The starting design was an antibody Fv set against a PemK/MazF family toxin from a type II toxin-antitoxin system of Erysipelotrichales.

Target: MEILNNNIYWCDLPKYSNTILYKRRPCIVISNDIQNKGSKTVNVIPITSNLKRTDLPCHVMIDTGHEYGMAKAEQILTINKENVKWHIKPLDRREEKEVKCALLTQIGII

Starting design: VH: QVQLQQSGPRLVRPSQTLSLTCAISGDSANSGYLPRSWIRQSPSRGLEWLGRTAYYRSVSNKYAVSVESRITVNPDTSRNQFTLQLNSVTPEDTALYYCARKPPDSDGWFLFHYWGQGTLVTVSS VL: QSALTQPASVSGSPGQSITISCTGTSSDIGYGGVVHWYQQHPDKAPKVLLYEDDKRASGVSSRFSGSKSGNTASLTISGLQAEDQADYHCQSLDSDNSYVFGGGTKLTVL

Folding the sequences together gives this model.
Amino acid sequence: MEILNNNIYWCDLPKYSNTILYKRRPCIVISNDIQNKGSKTVNVIPITSNLKRTDLPCHVMIDTGHEYGMAKAEQILTINKENVKWHIKPLDRREEKEVKCALLTQIGII
Amino acid sequence: QVQLQQSGPRLVRPSQTLSLTCAISGDSANSGYLPRSWIRQSPSRGLEWLGRTAYYRSVSNKYAVSVESRITVNPDTSRNQFTLQLNSVTPEDTALYYCARKPPDSDGWFLFHYWGQGTLVTVSS
Amino acid sequence: QSALTQPASVSGSPGQSITISCTGTSSDIGYGGVVHWYQQHPDKAPKVLLYEDDKRASGVSSRFSGSKSGNTASLTISGLQAEDQADYHCQSLDSDNSYVFGGGTKLTVL
Repeated sequence: MEILNNNIYWCDLPKYSNTILYKRRPCIVISNDIQNKGSKTVNVIPITSNLKRTDLPCHVMIDTGHEYGMAKAEQILTINKENVKWHIKPLDRREEKEVKCALLTQIGII
Repeated sequence: QVQLQQSGPRLVRPSQTLSLTCAISGDSANSGYLPRSWIRQSPSRGLEWLGRTAYYRSVSNKYAVSVESRITVNPDTSRNQFTLQLNSVTPEDTALYYCARKPPDSDGWFLFHYWGQGTLVTVSS
Repeated sequence: QSALTQPASVSGSPGQSITISCTGTSSDIGYGGVVHWYQQHPDKAPKVLLYEDDKRASGVSSRFSGSKSGNTASLTISGLQAEDQADYHCQSLDSDNSYVFGGGTKLTVL
């Protein structure tokens, strides 16, 4: 299965704590396609269906194809490619722009 | 507390349009992004998801492939209602029809927490 | 198109334990789907019993438990009681992002 930047996948997230999202859920692959092809790992941000604090700049509403979820750009995760289970859909243009802005804000660039 | 109340006719003739309405009460404001679905139940097919409507910046509708050529789900946000229209019905559309909705405060994907009371619709001549 | 397979009926006596299986024919359960369970009493709408394989809905007795292995999810009811007599439905998501249900299981308490 090809893993692509700015695409949504079902991922198995390990449990690090009750605060960091875990279990099988939709995630956005945010790592670039050079890494996605050449590395054993990818970087993702998780999507939650618990839509609280949608006003925060690190939270982005995402259409996962069947229902809306909220991507949490503050939870940048490294996972093994084997934990990326199946493809859902690419982000649309609005979602790509908002996810990019949320990530840049979260890491202190803007 | 959230309650879903269904209304609509129980007898429809073949080739006509089946129309049902689901009214939501006890809901908090700004729940339009939560998918509002229609599901039917028959002895031969069990529970069958038909389609849903949701709103975020614009109306977003999604329908099951088996009925997508005949179905329309329409929101009425001002009345906190949504409707099912199923065109060109046959006796195979005879079923118990439910409306259902996802909970707002749960991390439960694809979960139908709130259900209407059900409407048995018979399609016969 | 893919449908989840459940036994049509199961019976048990008060106090016994019973298990209801839910098998994905197209491996949707083992491929990426979470499984939800609904309880439906006669002339009533379904109500959530278990969600995300094994989490109990609010107010659901600990006599109800869920598990998933490979392509099969299981609902176990221990200490069977008369009010447990109902239809039980499993639900998952298939690879086409369509909601899929099992055919339902009628539980009879003898």

Binder residues carry H: (heavy) or L: (light), target residues have no prefix, and numbering is sequential along each chain. All structures and outcomes were computed, and none was checked by experiment.

CDR-H3 formed the centre of the interface. H:Trp109 nestled among target residues including Pro26, Ile47 and Thr48, while H:Asp107 formed a salt bridge with Arg25. In CDR-H2, H:Tyr56 lay against Met61 and Tyr68, and H:Arg57 paired with Glu98. The light chain touched Trp10, His66 and Trp86.

## Mutant 1

With H:p.Tyr33Ala, predicted affinity increased. The CDR-H1 tyrosine had rested on Leu51; alanine met Tyr68 instead, and H:Leu34 took over the Leu51 contact. A small side chain probably let the loop settle better. This mutant became the parent sequence.

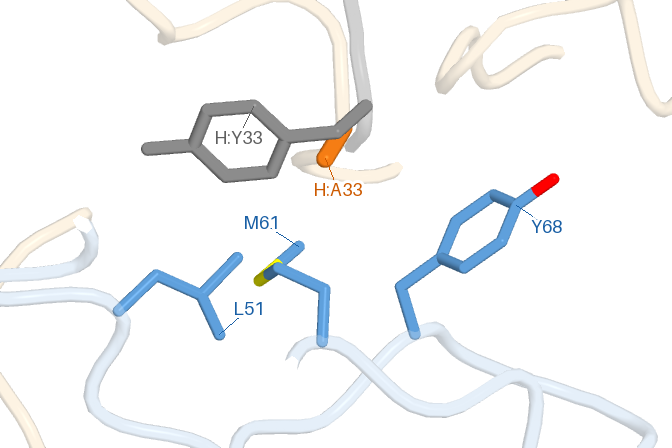
H:p.Tyr33Ala near Leu51, Met61 and Tyr68, with the old side chain gray, the new one orange and target residues blue. These views use one predicted model apiece and draw its polar contacts as dashes; the discussion ignores those that don't recur across predictions.

## Mutant 2

Combining H:p.Ala33Phe with H:p.Ser60Ile made predicted affinity fall sharply. Phenylalanine left Tyr68 for Leu51, Thr54 and Met61. In CDR-H2, isoleucine pressed against Tyr68, which serine had only grazed, and H:Ala54 lost that contact. Crowding was plausible, though either substitution could have been responsible.

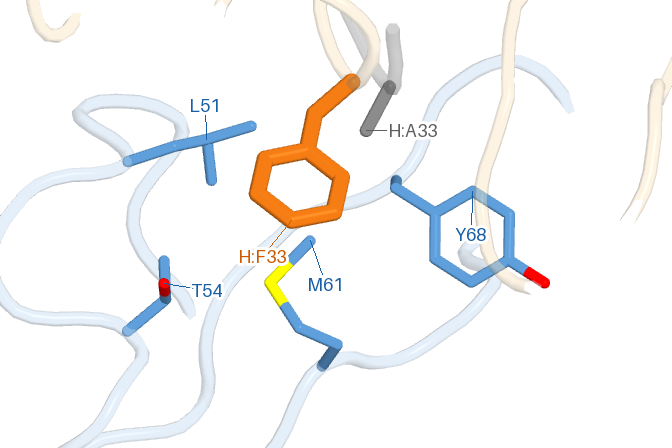
H:p.Ala33Phe with Leu51, Thr54, Met61 and Tyr68.

## Mutant 3

After H:p.Arg36Gln and L:p.Asn97Phe, the modelled interface deteriorated. Neither residue at H:36 made steady target contact. In CDR-L3, phenylalanine stayed against His66 but lost the backbone hydrogen bond to it. That loss, or an indirect effect within CDR-H1, may have mattered.

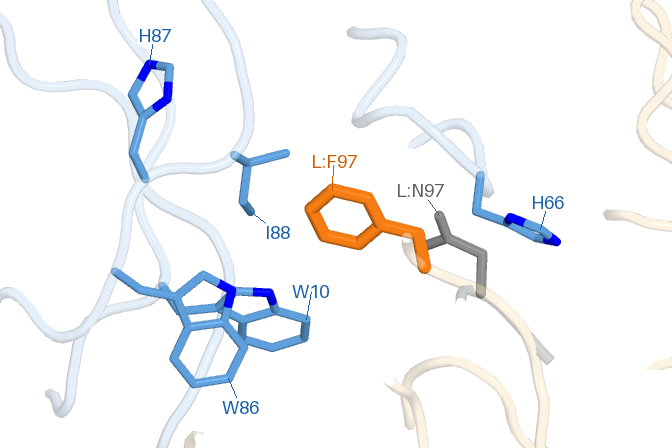
L:p.Asn97Phe with Trp10, His66, Trp86, His87 and Ile88.

## Mutant 4

H:p.Phe110Asn lowered predicted affinity. The backbone hydrogen bond from this CDR-H3 position to Glu67 survived, but the ring's contacts with Trp10, His66 and Glu67 disappeared. A polar amide may have been a poor occupant of this partly aromatic site, which need not mean that a ring was required.

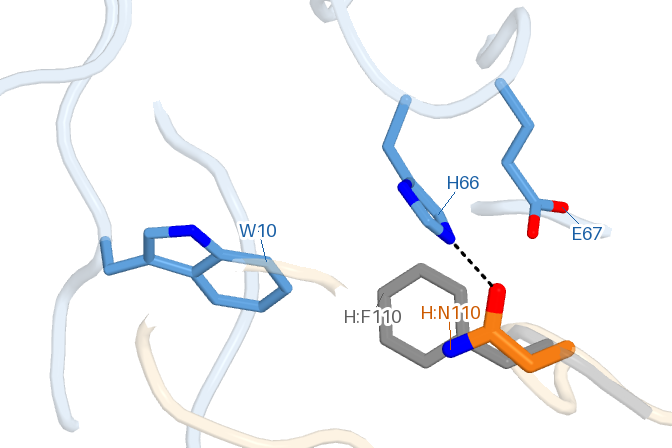
H:p.Phe110Asn beside Trp10, His66 and Glu67.

## Mutant 5

When H:p.Arg57Ser accompanied L:p.Gly33Gln, predicted affinity decreased. Serine gave up both the Glu98 salt bridge and the Arg94 contact on a target helix. The CDR-L1 glutamine merely brushed Trp10 and Trp86, as glycine had brushed Arg24. The missing charge pair was a likely cause, but it was not isolated.

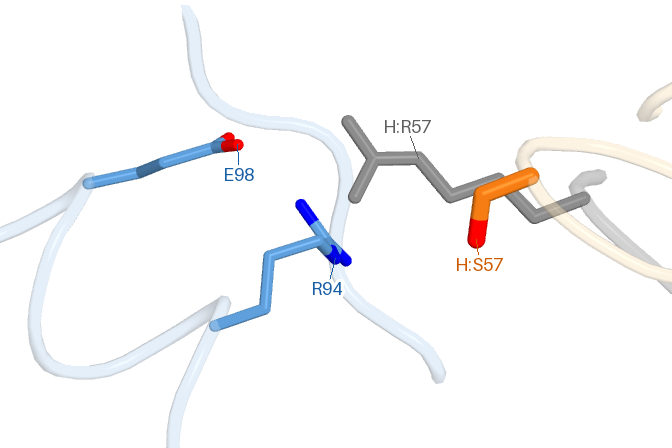
H:p.Arg57Ser with Arg94 and Glu98.

## Mutant 6

L:p.Asn97Thr and L:p.Tyr99Thr left predicted affinity about the same. L:Thr97 lay against Gly65 and His66, while L:Thr99 lost the tyrosine's hydrogen bonds to His66 and Glu67. H:Phe110 also lost its packing, but a new salt bridge from H:Lys102 to Glu67 may have compensated. The parent sequence was retained, as after every neutral or poorer result.

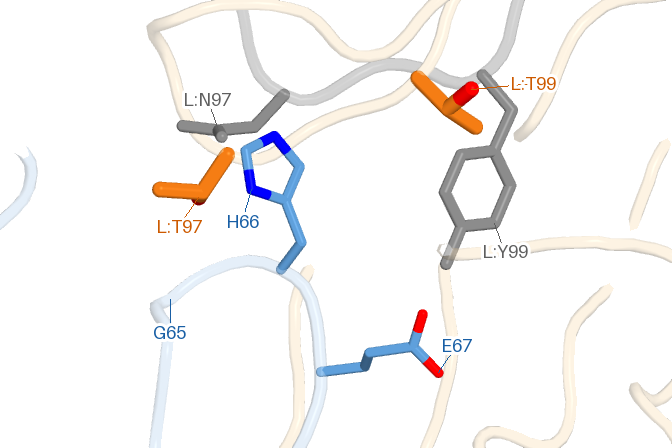
L:p.Asn97Thr and L:p.Tyr99Thr with Gly65, His66 and Glu67.

## Mutant 7

With H:p.Gly108Ser and H:p.Trp109His, the modelled interface deteriorated. Serine preserved the backbone hydrogen bond to Ser49. Histidine gained a hydrogen bond to Glu67 but no longer reached Ile47, Thr48 or Thr64. The smaller, more polar ring probably filled the site less well, although serine may have contributed.

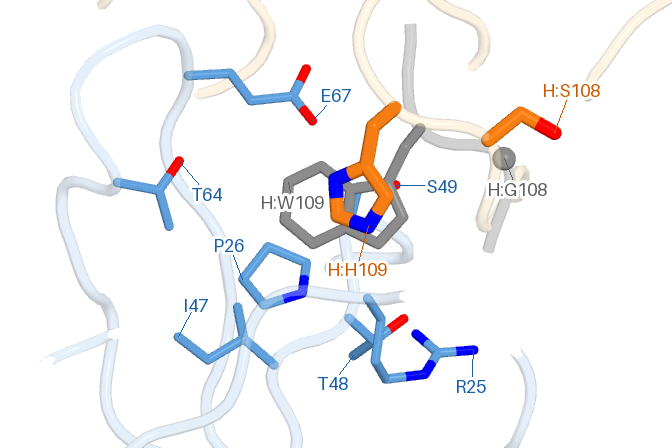
H:p.Gly108Ser and H:p.Trp109His amid residues including Pro26, Ile47, Ser49 and Glu67.

## Mutant 8

L:p.Leu93Asn made little difference to predicted affinity. The CDR-L3 leucine had leaned on His66, whereas asparagine only skimmed Trp10. H:Lys102 again paired with Glu67, so the leucine contact appeared dispensable or replaceable.

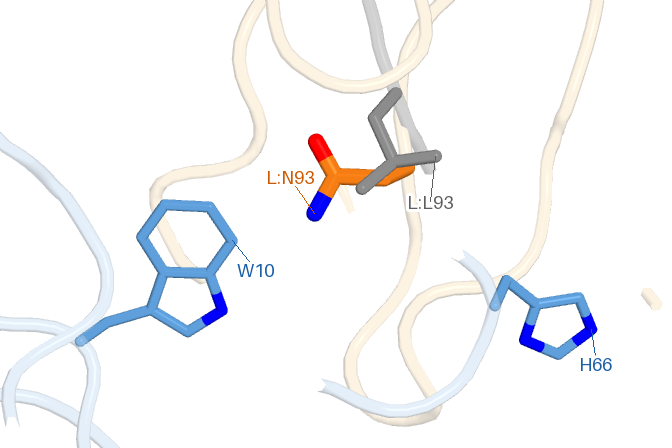
L:p.Leu93Asn near Trp10 and His66.

## Mutant 9

After L:p.Lys55Phe, predicted affinity held steady. The CDR-L2 lysine had scarcely reached Tyr22, while phenylalanine lay against both Tyr22 and Lys23. This extra packing brought no net benefit, perhaps because light-chain contacts with Trp10 and His66 were lost elsewhere.

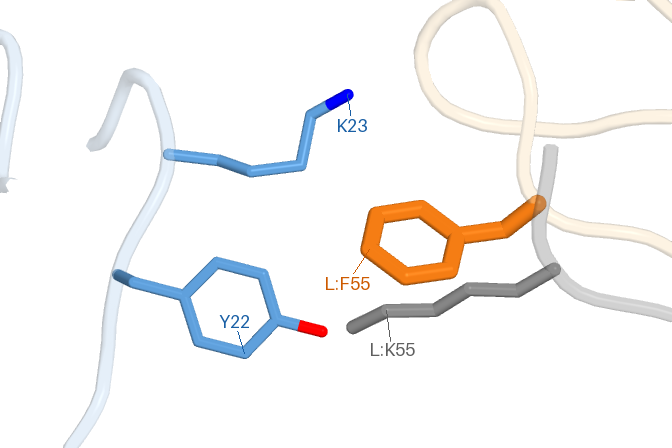
L:p.Lys55Phe beside Tyr22 and Lys23.

## Mutant 10

H:p.Gly108Ala together with L:p.Gly32Ala improved the modelled interface. Their own contacts were unchanged: H:Ala108 bonded to Ser49 through its backbone, and L:Ala32 grazed Trp10 and Arg24. Their neighbours gained backbone hydrogen bonds, H:Asp107 to Ser49 and L:Tyr31 to Arg24, while H:Phe110 lost contact with Trp10 and His66.

Alanine restricts a backbone more than glycine does, so it may have steadied either loop. Both substitutions entered the parent sequence.

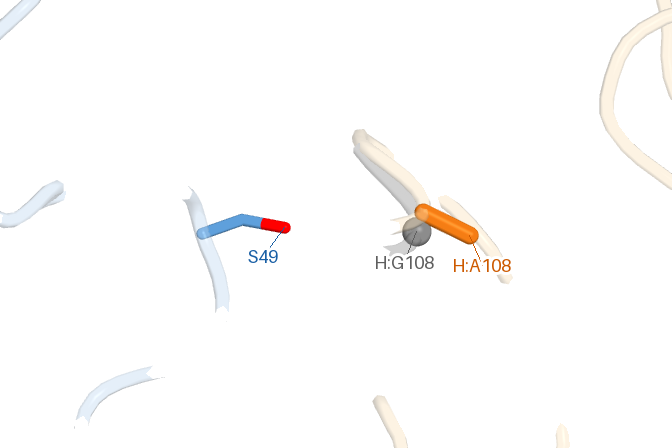
H:p.Gly108Ala next to Ser49.

## Mutant 11

H:p.Ala29Ile left the modelled interface essentially unchanged. Neither side chain at this CDR-H1 position made lasting contact with the target, which probably explained why the added bulk was tolerated.

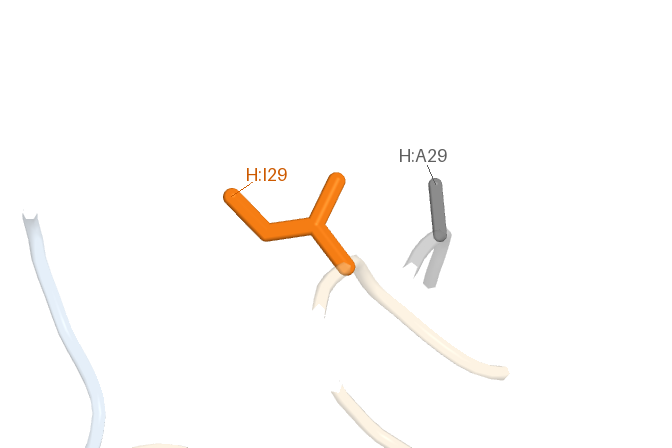
H:p.Ala29Ile, with no target residue close enough to be drawn.

## Mutant 12

With H:p.Trp109Leu, predicted affinity fell. Tryptophan had spanned Pro26, Ile47 to Ser49, and the loop around Glu67; leucine touched only Trp10. This lone substitution suggested that hydrophobicity was insufficient and that the site favored the broad, flat indole.

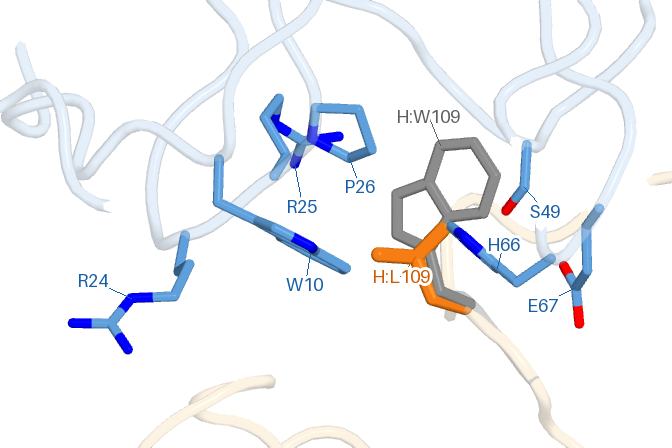
H:p.Trp109Leu amid residues including Trp10, Pro26, Ser49 and Glu67.

## Mutant 13

Pairing H:p.Tyr56Lys with H:p.Trp109Phe decreased predicted affinity. Lysine maintained the tyrosine's contacts with Met61 and Tyr68. Phenylalanine covered much of the tryptophan site but missed Thr64 and Gly69, and H:Asp107 lost its salt bridge to Arg25. The result fitted a preference for tryptophan, without excluding a cost from lysine.

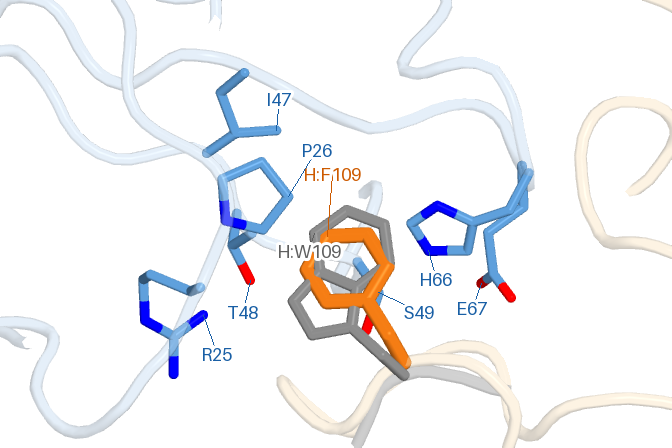
H:p.Trp109Phe amid residues including Arg25, Pro26, Ile47 and Glu67.

## Mutant 14

H:p.Pro35Arg and H:p.Asp105Ser had no clear effect on predicted affinity. Arginine added a salt bridge to Glu67, which proline had simply touched. Serine made a backbone hydrogen bond to Asn50, where aspartate had made only glancing contact. These gains may have been offset, since L:Tyr99 lost its hydrogen bond to Glu67.

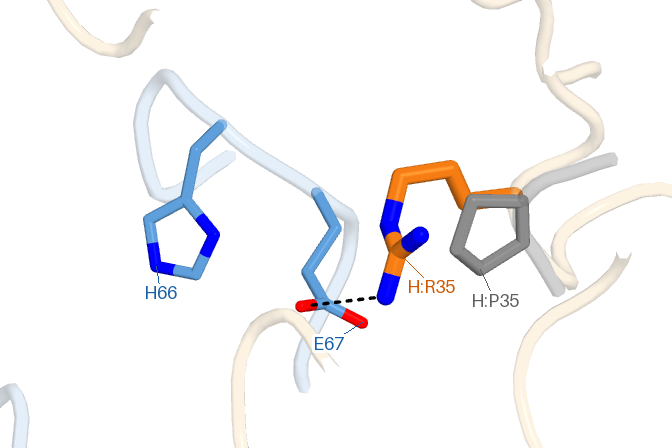
H:p.Pro35Arg near His66 and Glu67.

## Mutant 15

After H:p.Arg57Lys and the reversion L:p.Ala32Gly, the modelled interface deteriorated. Lysine kept the Glu98 salt bridge but stopped resting against Arg94, while remaining near its like charge. Glycine, like alanine, hardly met the target, yet hydrogen bonds from L:Gly30 to Arg24 and L:Tyr31 to Trp10 vanished. A looser CDR-L1 was one possible explanation.

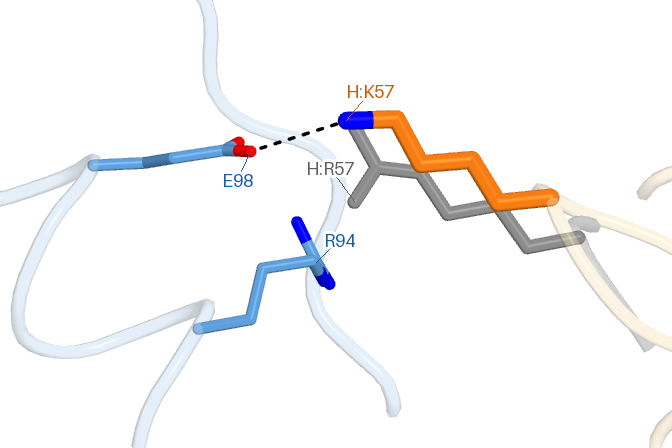
H:p.Arg57Lys with Arg94 and Glu98.

## Mutant 16

With H:p.Ser106Thr and H:p.Phe110Gly, predicted affinity rose. Threonine retained the backbone hydrogen bond to Ser49 but lost the one to Asn50. Glycine preserved the backbone bond to Glu67, by then phenylalanine's only steady contact. Elsewhere, H:Lys102 gained a salt bridge to Glu67 and H:Tyr56 reached Arg94.

Removing an idle ring without adding asparagine's amide may have helped CDR-H3 settle, but threonine's share could not be separated. Both substitutions joined the parent sequence.

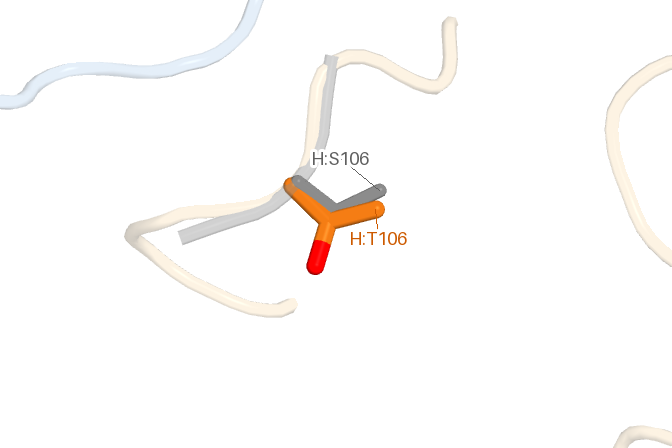
H:p.Ser106Thr, with no target residue close enough to be drawn.

## Mutant 17

H:p.Arg57Lys alone left predicted affinity about level. Like arginine, lysine lay against Arg94 and paired with Glu98, so either long cation seemed adequate. This pointed to L:p.Ala32Gly as the likelier liability in mutant 15, although the parent sequences differed.

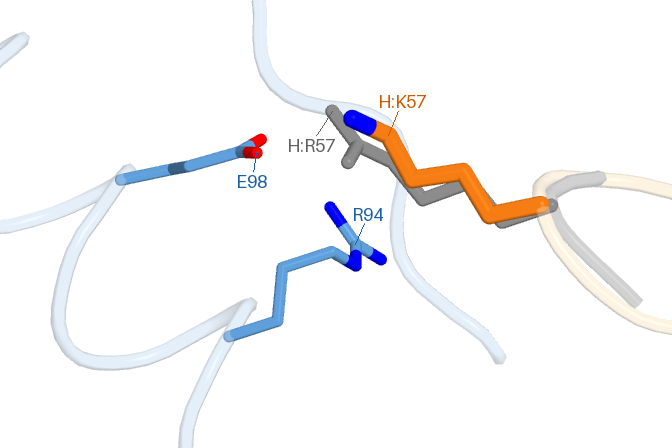
H:p.Arg57Lys beside Arg94 and Glu98.

## The final design and the target's preferences

Mutant 16 ranked highest, with a confidently modelled interface and predicted affinity far above that of the start. It carried H:p.Tyr33Ala, H:p.Ser106Thr, H:p.Gly108Ala, H:p.Phe110Gly and L:p.Gly32Ala.

Final design: VH: QVQLQQSGPRLVRPSQTLSLTCAISGDSANSGALPRSWIRQSPSRGLEWLGRTAYYRSVSNKYAVSVESRITVNPDTSRNQFTLQLNSVTPEDTALYYCARKPPDTDAWGLFHYWGQGTLVTVSS VL: QSALTQPASVSGSPGQSITISCTGTSSDIGYAGVVHWYQQHPDKAPKVLLYEDDKRASGVSSRFSGSKSGNTASLTISGLQAEDQADYHCQSLDSDNSYVFGGGTKLTVL

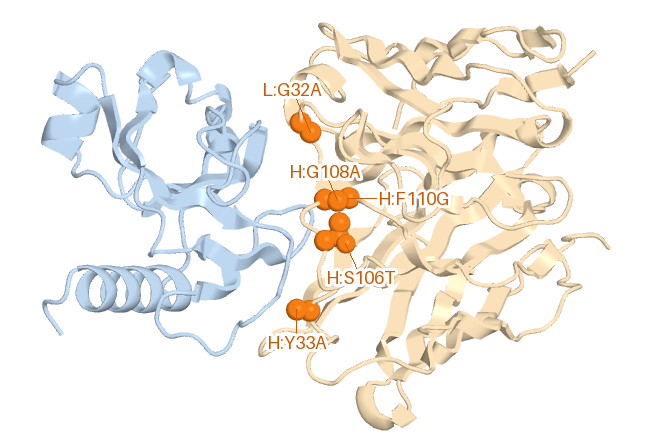
The final complex, with the target pale blue, the binder pale orange and side chains that differ from the start as orange spheres.

The predictions favored an interface built around tryptophan at H:109. Around it, CDR-H3 backbone hydrogen bonds held the target's Ser49 to Leu51 loop, while acidic H:Asp107 faced Arg25 and basic H:Lys102 faced Glu67, though neither was varied. CDR-H2 supplied tyrosine at H:56 against Met61 and Tyr68, and a long positive side chain at H:57 for Glu98.

Small residues were favored nearby: alanine at H:33 and, on evidence from paired substitutions, alanine at L:32 and H:108, and glycine at H:110 alongside threonine at H:106. Extra contacts from H:35 or L:55 offered no clear gain. The predictions argued against shrinking H:Trp109 or placing asparagine at H:110 and, less directly, against adding bulk at both H:33 and H:60 or removing the charge at H:57.